Designing a minibinder against the kinase pkn1

Our target is serine/threonine-protein kinase pkn1, from Betaproteobacteria.

Target sequence: MSAVFDLADWQRRGPDPFPPLWASAWGDDRYGVWADLRVATEVQRLRWIEPGTFLMGDESQPERQVPTTIASGFWLADSACTQALWQAVMGSNPSHFSERNSKQPGSPQHPVEQVSWNDVVLPPEGFLVRLQAFTAGAVAGLPSEAEWEYACRAGTQTAYSFGDTVTGEEVNYWSDKGARMMTVAVRSLLANPWGLYEMHGNVWEWCADASGGGGGVAGRALRGGSWTYDARSARSAYRLAYAPVHAFQLDGFRFALRSTSPAGATEWPAPRSGVALAAGRGQG

Starting binder sequence: MTHEELIDRYLDALEARLSEAKYIEENGQAGPEFASVEEVEEAIDRIKKGEPETNDELLEVVKEVLTR

Structure prediction before any mutation:
Amino acid sequence: MSAVFDLADWQRRGPDPFPPLWASAWGDDRYGVWADLRVATEVQRLRWIEPGTFLMGDESQPERQVPTTIASGFWLADSACTQALWQAVMGSNPSHFSERNSKQPGSPQHPVEQVSWNDVVLPPEGFLVRLQAFTAGAVAGLPSEAEWEYACRAGTQTAYSFGDTVTGEEVNYWSDKGARMMTVAVRSLLANPWGLYEMHGNVWEWCADASGGGGGVAGRALRGGSWTYDARSARSAYRLAYAPVHAFQLDGFRFALRSTSPAGATEWPAPRSGVALAAGRGQG
Amino acid sequence: MTHEELIDRYLDALEARLSEAKYIEENGQAGPEFASVEEVEEAIDRIKKGEPETNDELLEVVKEVLTR
Repeated sequence: MSAVFDLADWQRRGPDPFPPLWASAWGDDRYGVWADLRVATEVQRLRWIEPGTFLMGDESQPERQVPTTIASGFWLADSACTQALWQAVMGSNPSHFSERNSKQPGSPQHPVEQVSWNDVVLPPEGFLVRLQAFTAGAVAGLPSEAEWEYACRAGTQTAYSFGDTVTGEEVNYWSDKGARMMTVAVRSLLANPWGLYEMHGNVWEWCADASGGGGGVAGRALRGGSWTYDARSARSAYRLAYAPVHAFQLDGFRFALRSTSPAGATEWPAPRSGVALAAGRGQG
Repeated sequence: MTHEELIDRYLDALEARLSEAKYIEENGQAGPEFASVEEVEEAIDRIKKGEPETNDELLEVVKEVLTR
């Protein structure tokens, strides 16, 4: 006999509503609860990130780590935003490693890059503003630095979610041998324990937070390292910041969705998996 | 990979790091854990002048910058 389902525990840590209103499909697997966002023909899988507490900061300096609470769960994209998804929302593709790159072509499933924090966030034309049309019952945003690190660690306190060291088989970073010298398509490498792909390496990922620079220059946080940086920059705790106007071929992002529905919206027992039927499909 | 193809790829990677190195220095964040603008520009210049004649020599020039 399987363990009894604990409704109180789910109501504390699980998504509510479930399935989320925006989901085209949903379920659970060995990584946990997932739901898919459809934008035209493009599908982005998101992972439910449960609320929790972790030690934030450089694990090699434990006296400087800060107990940090993620008070509410949220949905986090399981990959960096792809060029295809960006193009579906924005109508253009700014990326360096696109199909148009005659020397080192990428694919529509490579991360979008050469996007500034402003291009992603700011009204009226930012990606997240336009994405909102597809996210019924939720608000689209960037993760905070704390949320990003929490998800990247996926319950670990090692330098990487994979352990204290990594190889190029696990992470797209600059190494003396075997460097890929470009981005890889999303979901190409090993996921972390929570089913999140390429949070170590590939592209730097914008976070929501302002990061105060010396001399009064405000930056926005970046996390995760990139294909041109060595393994040190790909550590869970490594922090960088750039001015929000910069759009380098090193920088991409992943988005989060946060429910706006009242607590207790899920009717129990909830469907464990499913596919939403499109309005009007099957009438003709 | 040919020597010429590798040059193209390494220069592309160095140009990406040059843009970032400039940002780091403009904001007072320079330090031994980051390649300086001068170091990145010097690596680019050496490669464009043809100083590394082999792929191994190319790697030695590039890794001084990209492994930081």

Every structure and binding outcome here comes from computational prediction rather than measurement.

We begin with F34D, in a binder loop where Phe34 has no lasting contact with the target. Predicted binding for this variant is on par with that of the starting design, which remains our incumbent, the design to beat. Asp34 makes no lasting contact either. Contacts appear elsewhere, including a salt bridge from binder Glu33 to target Arg232, but bring no evident advantage.

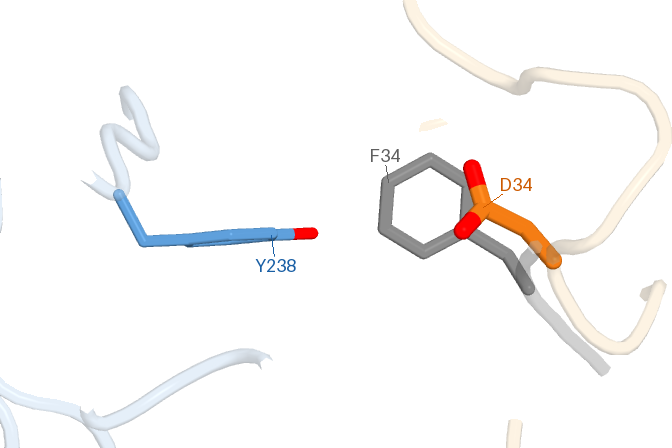
F34D is shown with target Tyr238, with the old side chain in gray, the new one in orange and the target in blue. Only one of the repeated predictions is pictured each time, with dashes for its possible hydrogen bonds; the text goes by what most predictions agree on, which may be fewer bonds.

Next comes E20W, in the binder's first helix, where Glu20 lies against target Tyr229 and Tyr242 and hydrogen-bonds to both. With E20W applied, binding is predicted to be maintained, and the incumbent stays. The tryptophan rests on target Leu240 and Tyr242, so new nonpolar contact may roughly repay the lost hydrogen bonds.

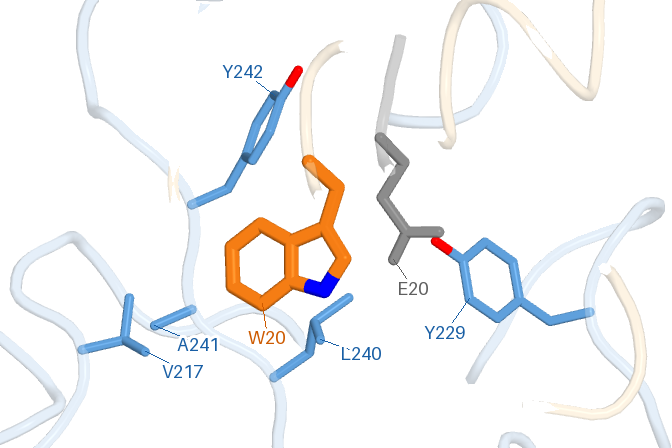
E20W is shown with target Tyr229, Leu240 and Tyr242.

Y23I lies a turn further along. Binder Tyr23 touches target Tyr242, Ala243 and His246, and hydrogen-bonds to the backbone of Ala243. For the binder carrying Y23I, the modelled association is about level with the incumbent's, so we keep tyrosine. Isoleucine gives up the hydrogen bond but contacts target His246 and Phe248, which may be a fair exchange.

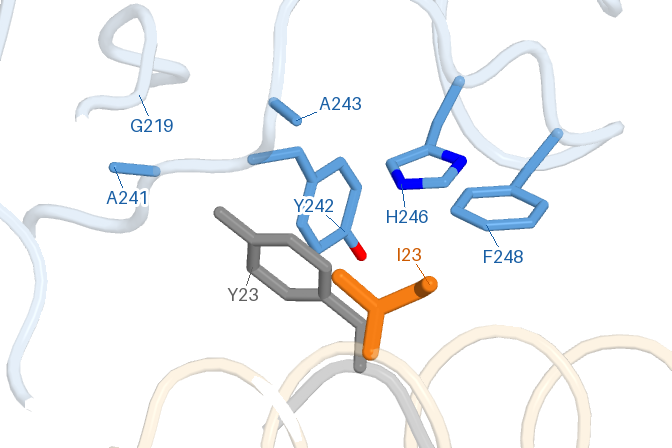
Y23I is shown with target Tyr242, Ala243, His246 and Phe248.

Now consider S19K/L59Y. Ser19, in the binder's first helix, touches target Phe248, while Leu59, in its third helix, touches target Asp176. This mutant is expected to bind far more avidly than the incumbent, and it takes over. Tyr59 spreads across target Trp174, Asp176 and Lys177, whereas Lys19 only grazes target Gln114, Phe248 and Gln249. Binder Lys63 loses its salt bridge to target Asp176. A ring with a polar tip plausibly suits the mixed aromatic and charged surface facing position 59, but the mutations arrive together, so we cannot credit either alone.

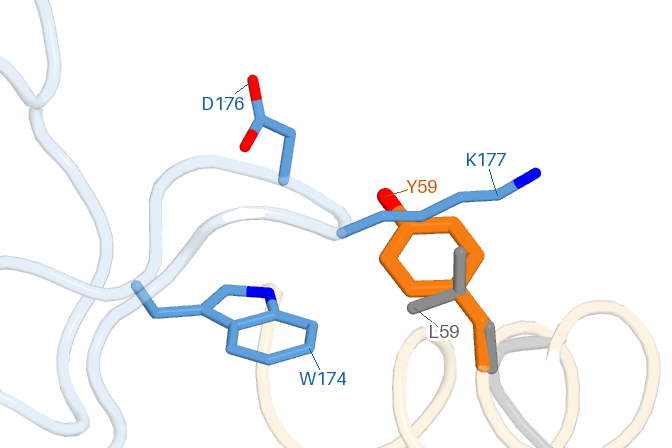
L59Y is shown with target Trp174, Asp176 and Lys177.

K19N then replaces the binder lysine that grazes target Gln114, Phe248 and Gln249. Here the computed binding is weaker than the incumbent's, and Lys19 stays. Asn19 does settle against target Phe248, so the contacts alone don't explain the loss. Lysine's length or charge may matter, or its greater tendency to form a helix.

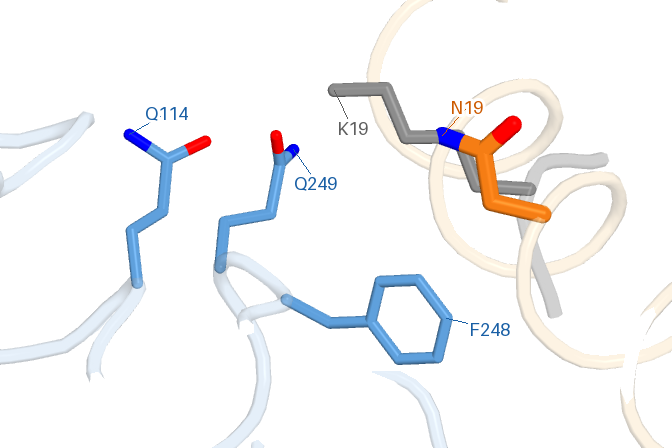
K19N is shown with target Gln114, Phe248 and Gln249.

Our next candidate is K63N, in the binder's third helix, where Lys63 now only brushes target Trp174. With K63N applied, predicted binding is enhanced, and we carry the mutation forward with S19K/L59Y. Asn63 forms a hydrogen bond to that tryptophan. The likely lesson is that a short amide can place a polar group here more precisely than a long, flexible lysine can.

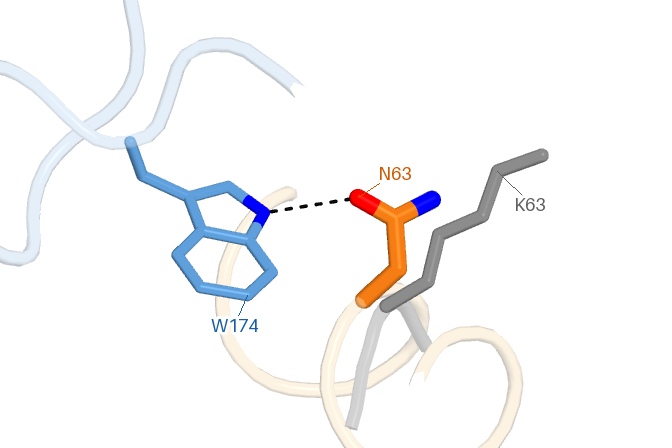
K63N is shown with target Trp174.

R9F takes us back to the binder's first helix, where Arg9 lies against target Gln104 and Met181. For the binder carrying R9F, the modelled association is strongly disfavored relative to the incumbent, so arginine stays. Yet phenylalanine keeps both neighbors and adds target Lys103, and further contacts appear elsewhere. Those contacts don't account for the drop. Perhaps a rigid, nonpolar ring is a poor match for this partly polar site.

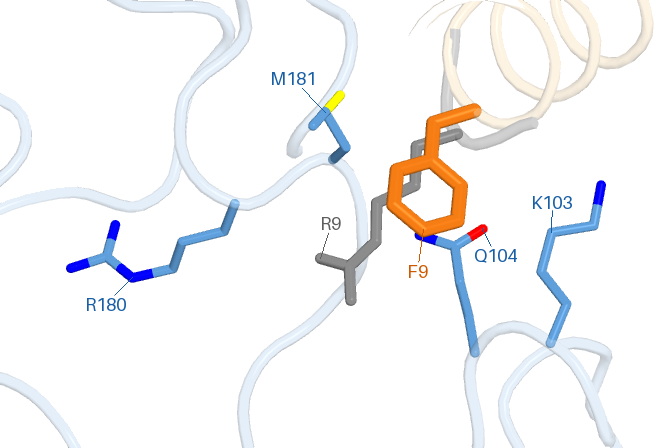
R9F is shown with target Lys103, Gln104, Arg180 and Met181.

R9N puts a small polar residue in place of the same arginine, beside target Gln104 and Met181. This mutant is expected to bind less avidly than the incumbent, and we leave it behind. Asn9 still touches both target residues, so again the contacts offer little explanation. Polarity alone seems insufficient, and length, positive charge or helix preference may count.

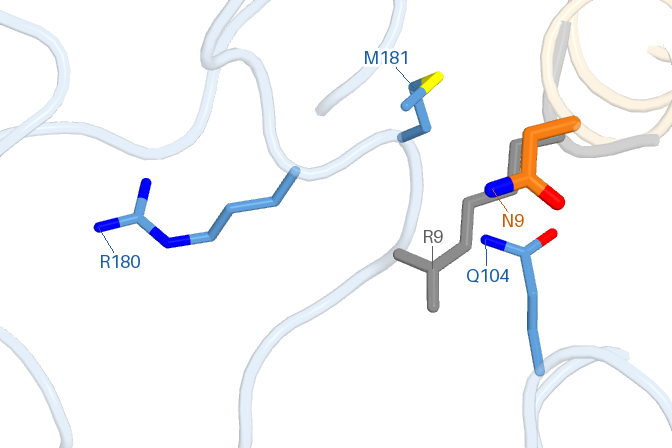
R9N is shown with target Gln104, Arg180 and Met181.

We return to E20W, this time on top of S19K/L59Y/K63N. Binder Glu20 hydrogen-bonds to target Tyr229 and Tyr242, while sitting near the negative charge of target Asp251. Predicted binding for this variant is weaker than the incumbent's, so glutamate remains. Trp20 reaches target Trp204, Leu240, Tyr242, Phe248 and Leu250, but sacrifices the hydrogen bonds. Since the same mutation is neutral in the starting design, the value of this trade appears to depend on the rest of the binder.

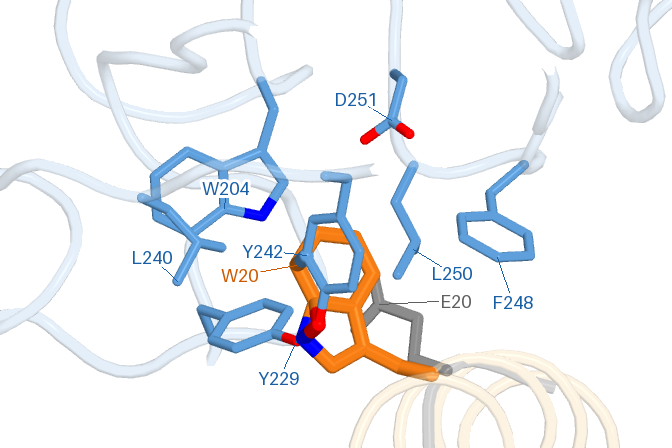
E20W is shown with target Trp204, Tyr229, Leu240, Tyr242, Phe248, Leu250 and Asp251.

A turn along the same helix we have I24F, where binder Ile24 makes only glancing contact with target Tyr242. With I24F applied, binding is predicted to be enhanced, and this candidate becomes the incumbent. Phe24 sits against both Leu240 and Tyr242 of the target. The larger ring probably covers a hydrophobic patch that isoleucine can hardly reach.

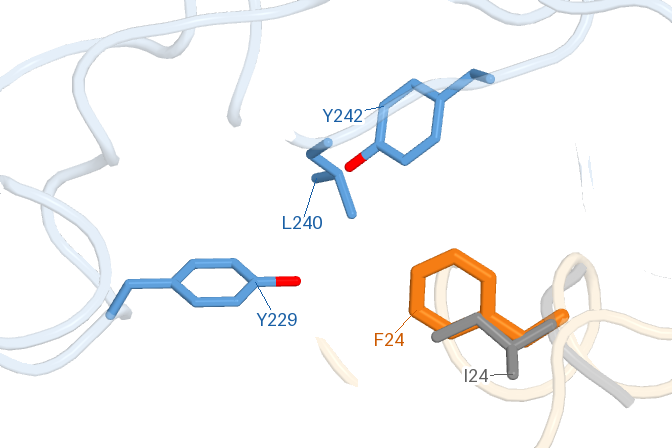
I24F is shown with target Tyr229, Leu240 and Tyr242.

Y59R changes the binder tyrosine that spans target Trp174, Asp176 and Lys177. For the binder carrying Y59R, the computed association is on par with the incumbent's, and tyrosine stays. Arg59 touches target Lys177, bringing like charges close, and binder Asp56 loses its salt bridge to that lysine. Meanwhile, binder Asn63 gains hydrogen bonds to target Asp176, which may offset those costs.

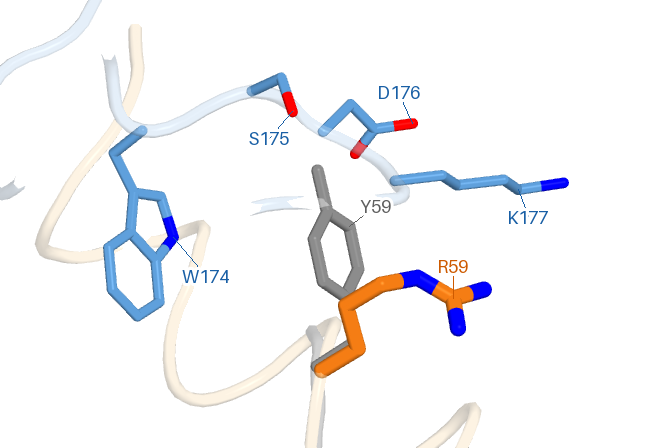
Y59R is shown with target Trp174, Ser175, Asp176 and Lys177.

With R9K we revisit binder Arg9 and its target neighbors, Gln104 and Met181. This mutant is expected to bind much as the incumbent does, so we keep arginine. Lys9 holds the same contacts, and binder Asp12 gains a hydrogen bond to target Gln104. Set beside phenylalanine and asparagine, lysine suggests that this position prefers a long, flexible, positively charged side chain.

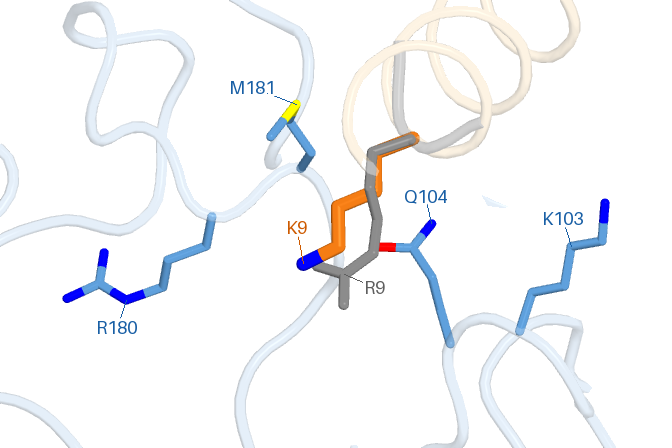
R9K is shown with target Lys103, Gln104, Arg180 and Met181.

Now take A13T, in the binder's first helix, where Ala13 rests against target Trp227. The modelled binding of this variant is comparable to the incumbent's, and alanine remains. Thr13 meets the same tryptophan, so there seems to be room for a little more bulk, though no reward for it.

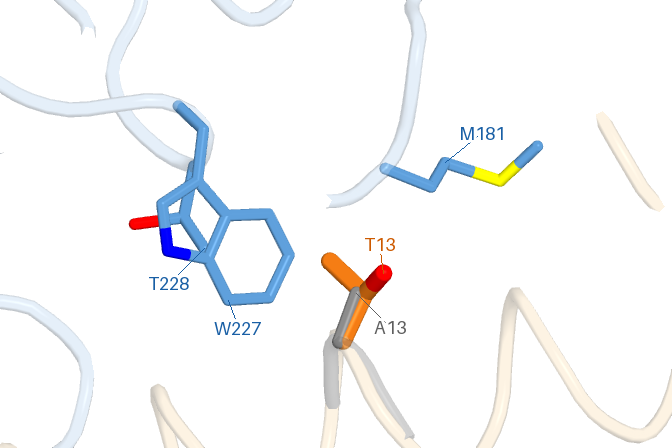
A13T is shown with target Met181, Trp227 and Thr228.

A13R replaces that same alanine, facing target Trp227, with a long, charged side chain. With A13R applied, predicted binding is greatly reduced, and the incumbent stands. Arg13 touches target Trp227 and hydrogen-bonds to target Thr228, but its neighbors lose packing: binder Asp12 against target His96, binder Ala16 against target Trp227, and binder Arg17 against target Thr228. Arginine is probably too large to let this stretch of helix sit closely.

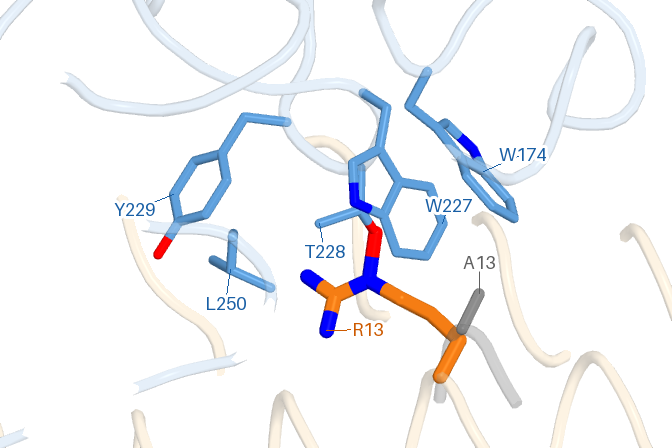
A13R is shown with target Trp174, Trp227, Thr228, Tyr229 and Leu250.

The best design overall therefore carries S19K/I24F/L59Y/K63N. It is predicted to bind far better than the starting design, and its interface is modelled with confidence.

Final binder sequence: MTHEELIDRYLDALEARLKEAKYFEENGQAGPEFASVEEVEEAIDRIKKGEPETNDELYEVVNEVLTR

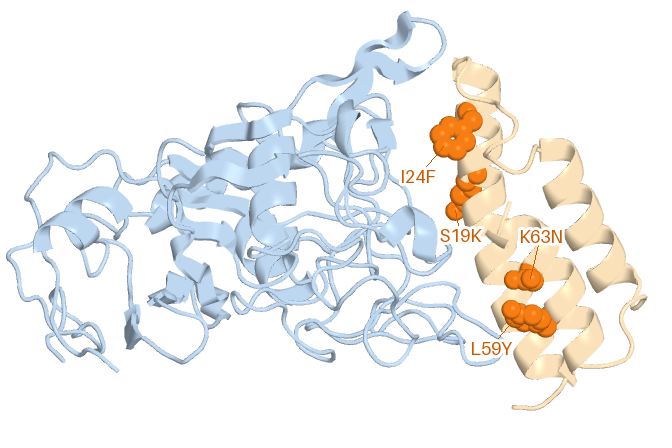
The final complex shows the target in pale blue and the binder in pale orange, with the side chains of S19K/I24F/L59Y/K63N as orange spheres.

So what does this target want from a binder? The predictions favor an interface carried mainly by the binder's first and third helices. Along the first, they favor arginine or lysine at position 9, a small residue at 13 against target Trp227, and lysine over asparagine at 19. Glutamate at 20 supplies hydrogen bonds to target Tyr229 and Tyr242, position 23 accepts tyrosine or isoleucine, and an aromatic ring at 24 reaches target Leu240 and Tyr242. Binder Asp8, Tyr10, Asp12, Ala16 and Arg17 also line the interface, though no mutation here tests them.

The third helix gathers around target Trp174. There the predictions favor a short hydrogen-bonding amide at binder position 63, beside the untested nonpolar Val62 and Leu66. At 59, tyrosine spans the neighboring target loop, and arginine does about as well.

The predictions steer us away from phenylalanine or asparagine at binder position 9, a residue as large as arginine at 13, and asparagine at 19, while tryptophan at 20 is neutral at best. Several of those mutations add contacts of their own, so judge a side chain also by what it gives up and by what it does to its neighbors.